Q: How does an antibody grip a mostly helical surface where charged side chains sit beside aromatic and aliphatic ones? The target is a MerR family DNA-binding transcriptional regulator from a Myxococcales bacterium.

Target sequence: MANSDSPKLTLDLDEAPRWITTAEAAQIARVTVRTVRRWISVGYIRASKPAGGRVLIDRDSLRAFIEDSAA

Starting antibody Fv: VH: QVQLQQSGTELKKPGASVKISCKATGYTSTDDTIEWIKQRPGHGLEWIGEINPSNGGANYNENFKGKATFTANTSSNTVYMQLSSLTSEDSAVYYCARSNPITGETYWGQGTLVTVSA VL: DIVMTQSQKFMSTSVGDRVSVTCKASQNILNKLAWYQEKPGQSPKTLIYSATTRASGVPDRFTGSASGTDFTLTITNVQSEDLAEYFCQQLDGTPFTFGGGTKLEIK

In silico complex, binder last:
Amino acid sequence: MANSDSPKLTLDLDEAPRWITTAEAAQIARVTVRTVRRWISVGYIRASKPAGGRVLIDRDSLRAFIEDSAA
Amino acid sequence: QVQLQQSGTELKKPGASVKISCKATGYTSTDDTIEWIKQRPGHGLEWIGEINPSNGGANYNENFKGKATFTANTSSNTVYMQLSSLTSEDSAVYYCARSNPITGETYWGQGTLVTVSA
Amino acid sequence: DIVMTQSQKFMSTSVGDRVSVTCKASQNILNKLAWYQEKPGQSPKTLIYSATTRASGVPDRFTGSASGTDFTLTITNVQSEDLAEYFCQQLDGTPFTFGGGTKLEIK
């Protein structure tokens, strides 16, 4: 928890779209976007970049990663 | 409790190579990051790199590219680091460490002493 | 590379005292910092991760704090078994660099 003065936005993985932004993934995992991008680059989570669009994270791969890492 | 068991002490000659193993026991998460760290007396700790043991994805400190190579055997929960073209500057204790890739909480292996002498 | 500086290489203290080990990052690392304890003849042990989170089994007399790029490990009620070298490491950007270490001696 970084800042007590701001409302905390929580995105539930079960409610999240199949494809989510790096910012949404960072919020869910409670890390920075830089960390999410590192996870993509080392292959912990799957991402896709549609032509003309932003990088999107496979929500199911993020869920699996979080569940495996929390075990 | 997660434990990391590293292979034993190595005595090598300059120009040789060495392969150090790091086996996880007591816990079998495939999502842990395995880091490798070099410790020389008077030189502190140096991060060599990291490997995702489930797919072999790796990130190396630039200072160790060409020196260190990581591989993984998922079926045995073991990762390896190979050091090539050994010189006396490679004499050190080498640690593997298992890190939670989300929280950063880290567990260290016992270390492996490598001595390179002519 | 992000440079981690532990300006005090040696510190001396007494049982029961309060001591603070400092670590400064060369840029903002968003509290992605760990503190490690290396006792003589032993491998390093994680005390603190994420700048302020105590690792499991670590006594509450060890606390981590952060202000910007300045990080502090505070040991209250120092015990004789706290004789060790203490290292910080940043885990924000690769390479994940370490501070130079601070050796704590107990009188």
């Amino acid at each position: 928890m970084a800042n007590s003065d701001s409302p905390k936005l929580t995105l539930d993985l079960d409610e999240a779209p199949r494809w989510i932004t790096t910012a949404e993934a960072a919020q869910i995992a409670r890390v920075t976007v830089r960390t999410v991008r590192r996870w993509i680059s080392v292959g912990y989570i799957r991402a896709s970049k549609p032509a003309g669009g932003r990088v999107l994270i496979d929500r199911d791969s993020l869920r699996a990663f979080i569940e495996d890492s929390a075990a | 409790q997660v434990q990391l068991q590293q292979s034993g002490t190595e005595l090598k000659k300059p120009g040789a190579s060495v392969k150090i193993s790091c086996k996880a026991t007591g816990y079998t998460s495939t999502d842990d990051t395995i880091e490798w760290i070099k410790q020389r007396p008077g030189h502190g700790l140096e991060w060599i790199g990291e490997i995702n043991p489930s797919n072999g994805g790796a990130n190396y400190n630039e200072n160790f590219k060409g020196k260190a190579t990581f591989t993984a055997n998922t079926s045995s929960n073991t990762v390896y680091m190979q050091l090539s073209s050994l010189t006396s500057e490679d004499s050190a204790v080498y640690y593997c460490a298992r890190s939670n890739p989300i929280t950063g909480e880290t567990y260290w292996g016992q270390g492996t002493l490598v001595t390179v002498s002519a | 590379d992000i440079v981690m500086t532990q300006s005090q290489k040696f510190m001396s203290t007494s049982v029961g005292d309060r001591v603070s080990v400092t670590c400064k990052a060369s840029q903002n690392i968003l509290n992605k910092l760990a503190w490690y304890q290396e006792k003589p003849g032993q491998s390093p042990k994680t005390l603190i991760y994420s700048a302020t989170t105590r690792a499991s089994g670590v006594p509450d007399r060890f606390t981590g704090s952060a202000s910007g790029t300045d990080f502090t490990l505070t040991i209250t009620n120092v015990q004789s078994e706290d004789l060790a070298e203490y290292f910080c490491q940043q885990l924000d950007g690769t390479p994940f660099t370490f501070g130079g270490g601070t050796k704590l001696e107990i009188k």

A: It has to cover nonpolar surface while finding partners for the polar groups it buries. All structures and outcomes here are computed, with none measured at the bench. Numbering is sequential along each chain; H: and L: mark the binder's heavy and light chains, and target residues have no prefix.

Q: What happens with H:Thr30 to His and H:Asn52 to Val?

A: The pair is predicted to be damaging. The changes lie in the binding loops CDR-H1 and CDR-H2, but neither this candidate nor the starting design docks convincingly, so contacts cannot explain the result.

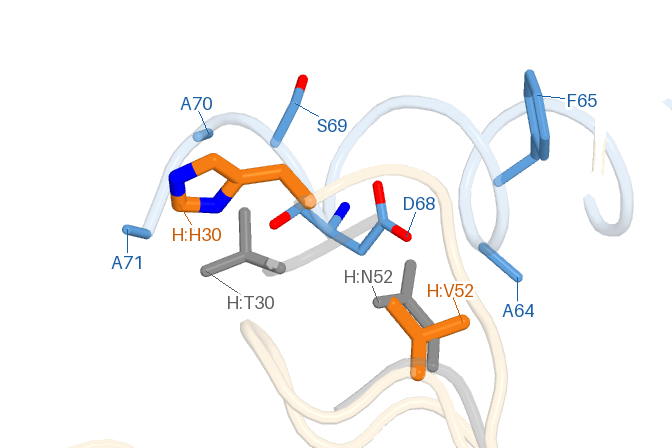
H:Thr30 to His and H:Asn52 to Val are overlaid near target Phe65 and Asp68, with old side chains gray, new ones orange and target residues blue. Here and below, any dashes link polar atoms that lie close in one sampled model; a bond that most other predictions lack is treated as absent in the text.

Q: And H:Asp31 to Tyr?

A: It is predicted to be tolerated, with no real gain. Trading the acid for an aromatic ring leaves the binder's placement uncertain, and the starting design stays.

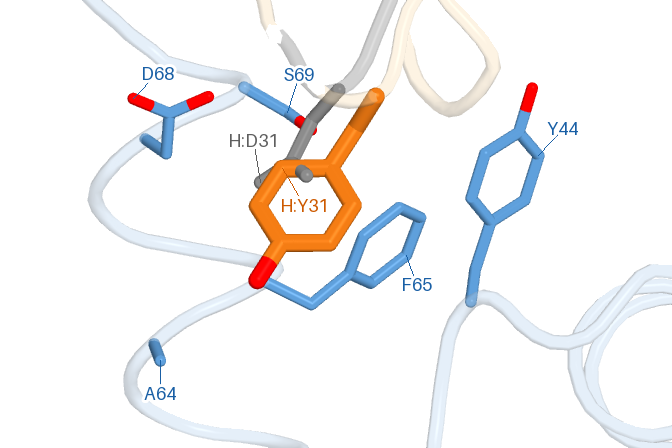
H:Asp31 to Tyr is shown with target Tyr44, Phe65 and Asp68.

Q: What about H:Asn52 to Gln with H:Gly57 to Asn?

A: These CDR-H2 changes are predicted to be damaging and are dropped. There is still no reliable pose from which to read a cause.

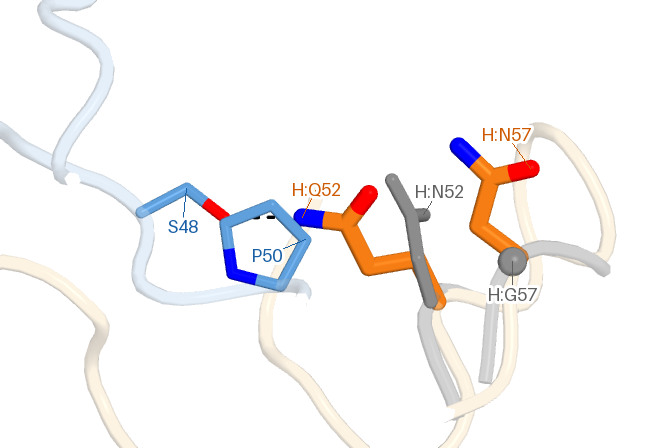
H:Asn52 to Gln and H:Gly57 to Asn are overlaid near target Ser48 and Pro50.

Q: How does H:Asp31 to Arg with H:Gly57 to Leu fare?

A: This candidate is predicted to be advantageous and becomes the best design so far. A defined pose emerges, in which H:Arg31 forms a salt bridge with Asp68 and hydrogen-bonds through its backbone to Tyr44, while H:Leu57 rests against Val42. A positive charge plausibly suits Asp68 better than another acid, and leucine offers nonpolar surface that glycine lacks. Either change, or both, could account for the gain.

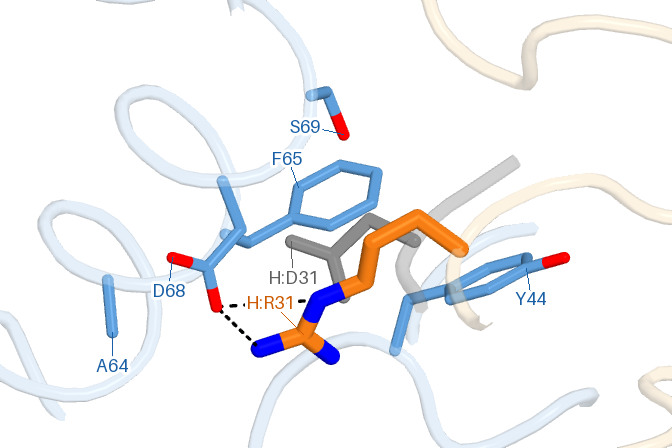
H:Asp31 to Arg is shown with target Tyr44 and Asp68.

Q: From there, what about H:Leu57 to Gly and L:Leu30 to Gly?

A: The prediction is that they are damaging, so both leucines stay. H:Gly57 only grazes Val42, and L:Gly30 in CDR-L1 gives up leucine's contacts with Val31 and Thr32. Elsewhere, H:Asn55 gains a hydrogen bond to the Gly43 backbone and L:Lys32 meets Val31, apparently too little to replace the lost packing.

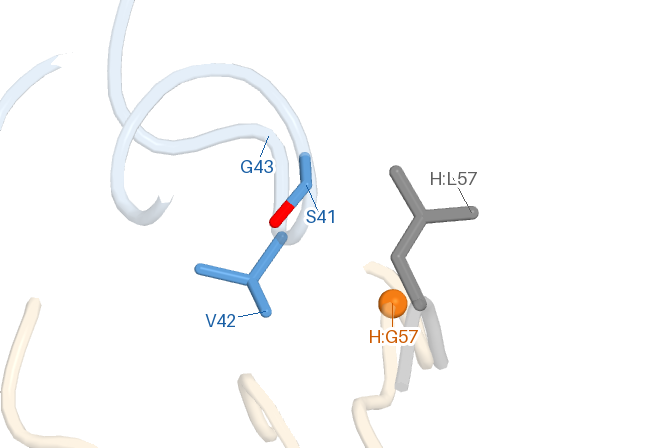
H:Leu57 to Gly is shown with target Ser41, Val42 and Gly43.

Q: What comes of H:Pro101 to Trp with L:Asp92 to Tyr?

A: They are predicted to be severely damaging. In the best design so far, H:Pro101 in CDR-H3 lies against Tyr44 and Phe65, and its backbone hydrogen-bonds to Arg38 and Trp39. L:Asp92 in CDR-L3 makes a salt bridge with Arg34 and hydrogen bonds with Thr32 and Thr35. The candidate has no dependable pose. Large rings may fit poorly in these places, but the two effects cannot be separated.

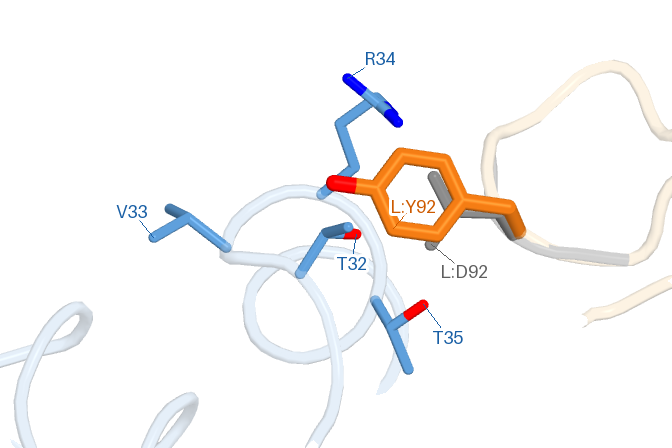
L:Asp92 to Tyr is overlaid on the earlier pose beside target Thr32, Arg34 and Thr35.

Q: And H:Asn52 to Phe with L:Asp92 to Ser?

A: This pair is also predicted to be highly damaging, leaving the docking unresolved. H:Asn52 ordinarily hydrogen-bonds to the Val42 backbone while nestling against Val42 and Tyr44. Phenylalanine's side chain cannot make that bond, and serine lacks the charge to pair with Arg34, so either loss could matter.

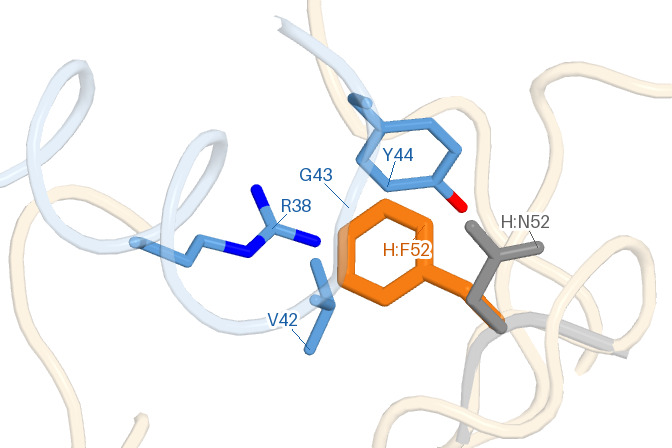
H:Asn52 to Phe is overlaid on the earlier pose beside target Val42 and Tyr44.

Q: What about H:Pro101 to Lys and L:Asn28 to Tyr?

A: Together they are predicted to be very damaging, and no clear pose survives. Lysine puts a flexible, charged chain where a compact ring meets Tyr44 and Phe65, which may be the trouble. L:Asn28 in CDR-L1 bonds to Arg34 through its backbone, so the effect of replacing its side chain is harder to judge.

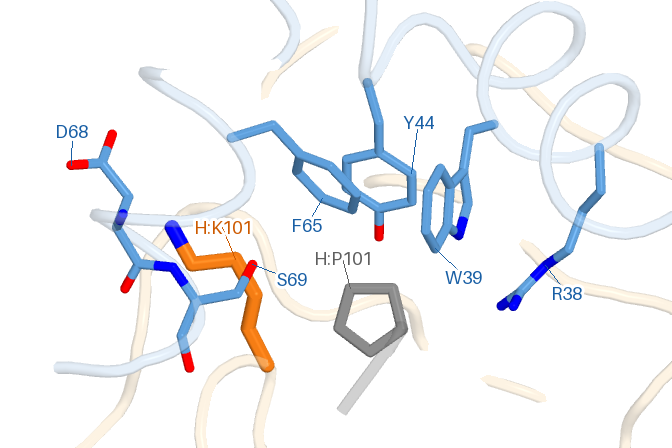
H:Pro101 to Lys is overlaid on the earlier pose beside target Trp39, Tyr44 and Phe65.

Q: What does H:Arg31 to Ser do alone?

A: It is predicted to be damaging. Serine keeps the backbone hydrogen bond to Tyr44 but loses both the packing and the salt bridge with Asp68. That suggests arginine's reach and charge contribute in their own right, and it stays.

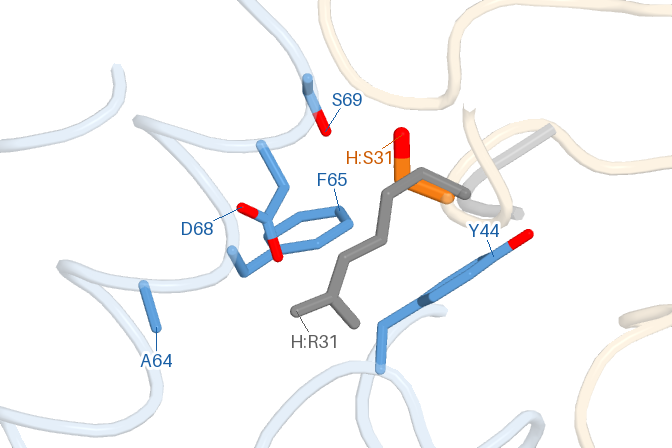
H:Arg31 to Ser is shown with target Tyr44 and Asp68.

Q: And H:Asn52 to Ser?

A: This single change is predicted to be severely damaging, and the binder no longer settles into a credible position. Serine is polar too, but it may be too short to reach the Val42 backbone while touching Tyr44. Polarity alone seems insufficient here.

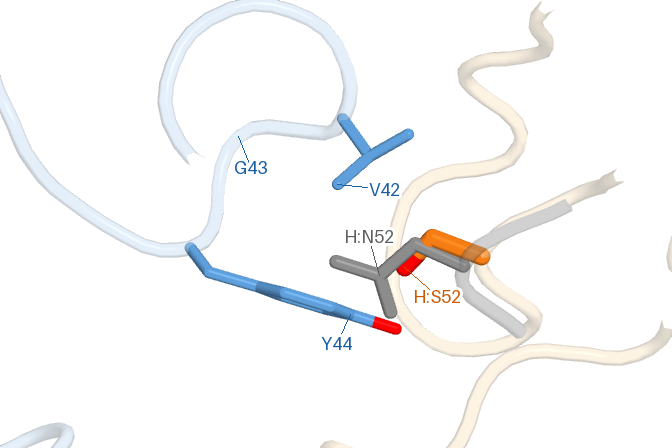
H:Asn52 to Ser is shown with target Val42, Gly43 and Tyr44.

Q: How does H:Ile102 to Leu fare?

A: Leucine is predicted to be advantageous and is carried forward. At this CDR-H3 position, isoleucine contacts Trp39, Phe65 and Ser69; leucine keeps those and adds Ile66 and Ala70. The two are the same size, so branching farther from the backbone probably gives a closer fit to this largely hydrophobic patch.

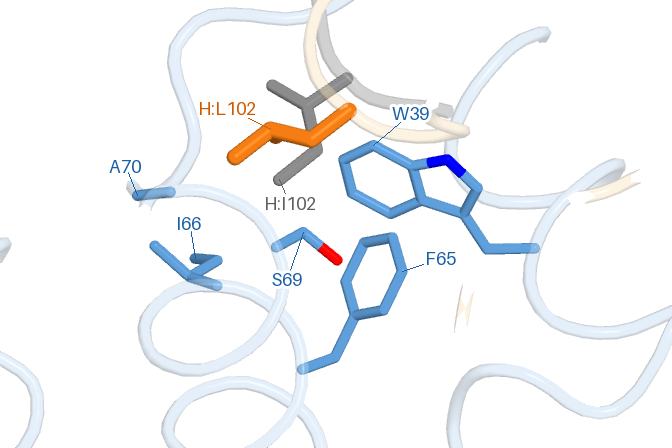
H:Ile102 to Leu is shown with target Trp39, Phe65, Ile66, Ser69 and Ala70.

Q: What about H:Pro101 to Ser with L:Ile29 to Phe?

A: A strongly damaging effect is predicted. H:Ser101 still meets Tyr44 and Phe65 and keeps the backbone bond to Trp39, but loses the one to Arg38. L:Phe29 only brushes Thr32 and Arg34, adding little to isoleucine's faint contact with Arg34. H:Thr33 gains contacts with Arg38 and Tyr44, while H:Asn52 loses its packing against Val42. Proline's rigidity may matter, though these modest shifts do not fully explain so large a setback.

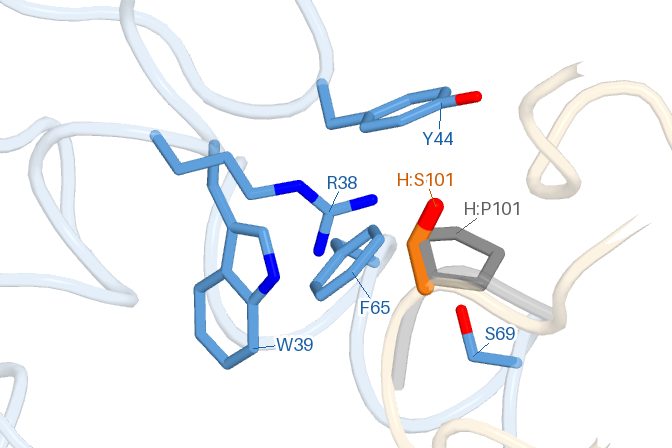
H:Pro101 to Ser is shown with target Arg38, Trp39, Tyr44 and Phe65.

Q: What follows from H:Arg31 to Gln and H:Glu50 to Tyr?

A: The candidate is predicted to be very damaging to binding and cannot be placed reliably. Each change removes a salt-bridge partner: H:Arg31 pairs with Asp68, and H:Glu50 in CDR-H2 pairs with Arg38 while also touching Val42. Losing both charges is a plausible cause, although tyrosine's bulk could contribute.

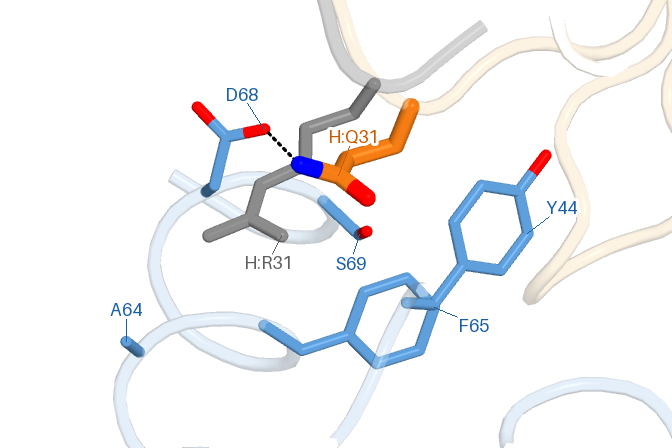
H:Arg31 to Gln is shown with target Tyr44, Phe65 and Asp68.

Q: And H:Gly104 to Asp with L:Leu91 to Ser?

A: These are predicted to be advantageous, and both join the best design so far. Where glycine has no lasting contact, H:Asp104 in CDR-H3 forms a salt bridge with Arg38, giving it an acidic partner besides H:Glu50. In CDR-L3, L:Leu91 only skims Arg38, and serine lightly touches both it and Thr35. L:Thr94 now leans on Arg38, while H:Pro101 loses its backbone bond to that residue and H:Arg31 its contact with Phe65. The new charge pair is an appealing explanation, but serine may also help by making room.

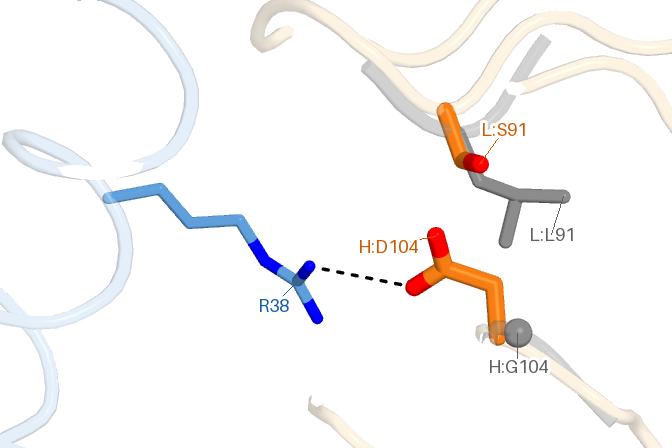
H:Gly104 to Asp and L:Leu91 to Ser are shown with target Arg38.

Q: What about H:Ala58 to Val with L:Asp92 to Thr?

A: The combination is predicted to be damaging. Threonine keeps hydrogen bonds with Thr32 and Thr35 but forfeits the salt bridge with Arg34. H:Val58 in CDR-H2, like alanine, hardly reaches the target. Hydrogen bonds from H:Asn59 to Ser41 and L:Asn28 to Arg34 also disappear, and new Arg34 contacts from L:Ile2 and L:Thr94 apparently do not compensate.

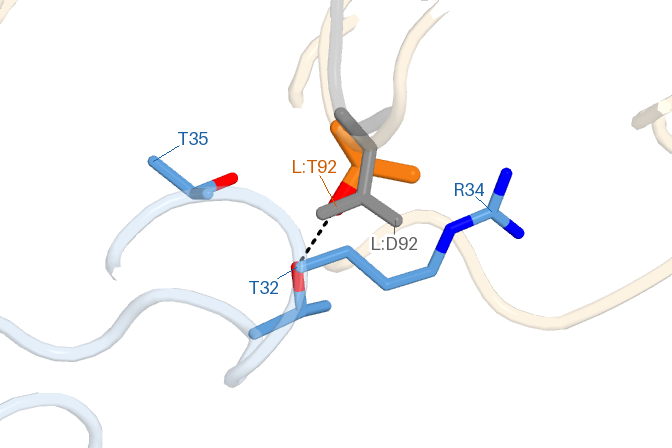
L:Asp92 to Thr is shown with target Thr32, Arg34 and Thr35.

Q: And H:Ala58 to Val by itself?

A: It is predicted to be tolerated, without benefit, so alanine stays. Either residue only grazes Val42. The bond from H:Asn59 to Ser41 is lost again and therefore looks dispensable. This points to L:Asp92 to Thr as the likely problem in the previous candidate.

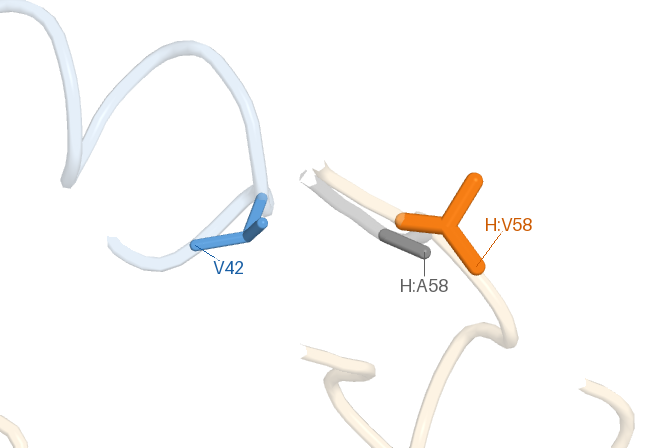
H:Ala58 to Val is shown with target Val42.

Q: How does H:Leu102 to Phe with L:Leu30 to Asp fare?

A: The pair is predicted to be severely damaging. Phenylalanine retains Trp39, Phe65 and Ser69 but loses Ile66 and Ala70 despite being larger. L:Asp30 loses Val31 and scarcely meets Thr32. The bond from H:Asn100 to the Ser69 backbone also goes, as do L:Asp92's backbone bond to Thr35 and L:Thr94's contact with Arg38. Poorer fit at either nonpolar patch may unsettle the wider interface.

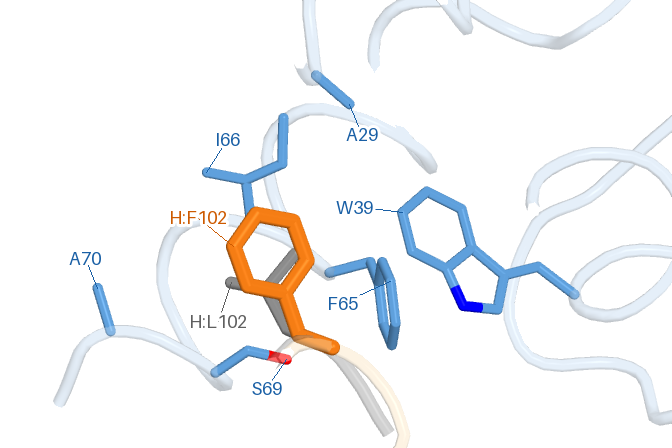
H:Leu102 to Phe is shown with target Trp39, Phe65, Ile66 and Ala70.

Q: Which design is best overall?

A: It combines H:Asp31 to Arg, H:Gly57 to Leu, H:Ile102 to Leu, H:Gly104 to Asp and L:Leu91 to Ser. Its predicted binding is far better than the starting design's, though confidence in the modelled interface is only moderate.

Final sequence: VH: QVQLQQSGTELKKPGASVKISCKATGYTSTRDTIEWIKQRPGHGLEWIGEINPSNGLANYNENFKGKATFTANTSSNTVYMQLSSLTSEDSAVYYCARSNPLTDETYWGQGTLVTVSA VL: DIVMTQSQKFMSTSVGDRVSVTCKASQNILNKLAWYQEKPGQSPKTLIYSATTRASGVPDRFTGSASGTDFTLTITNVQSEDLAEYFCQQSDGTPFTFGGGTKLEIK

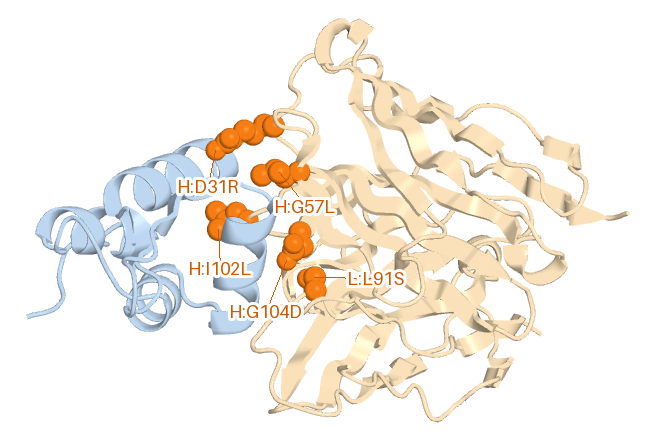
The whole complex shows the target in pale blue and the binder in pale orange, with side chains that differ from the start as orange spheres.

Q: What does this target want from a binder?

A: The predictions favor complementary charges: H:Arg31 for Asp68, H:Glu50 and H:Asp104 for Arg38, and L:Asp92 for Arg34 and the neighboring threonines. They also favor well-fitted aliphatic side chains, with H:Leu102 against Trp39, Phe65 and Ile66, H:Pro101 against Tyr44 and Phe65, H:Leu57 on Val42, and L:Leu30 on Val31. H:Asn52 supplies a short amide for the Val42 backbone.

The case is clearest for H:Arg31, H:Asn52 and H:Leu102, where single changes isolate the effect; the rest relies on paired changes and modelled contacts. The predictions argue against neutralizing the salt bridges, stripping away the leucines, replacing H:Asn52 or H:Pro101, or assuming that a large aromatic ring will pack better than a smaller side chain that already fits.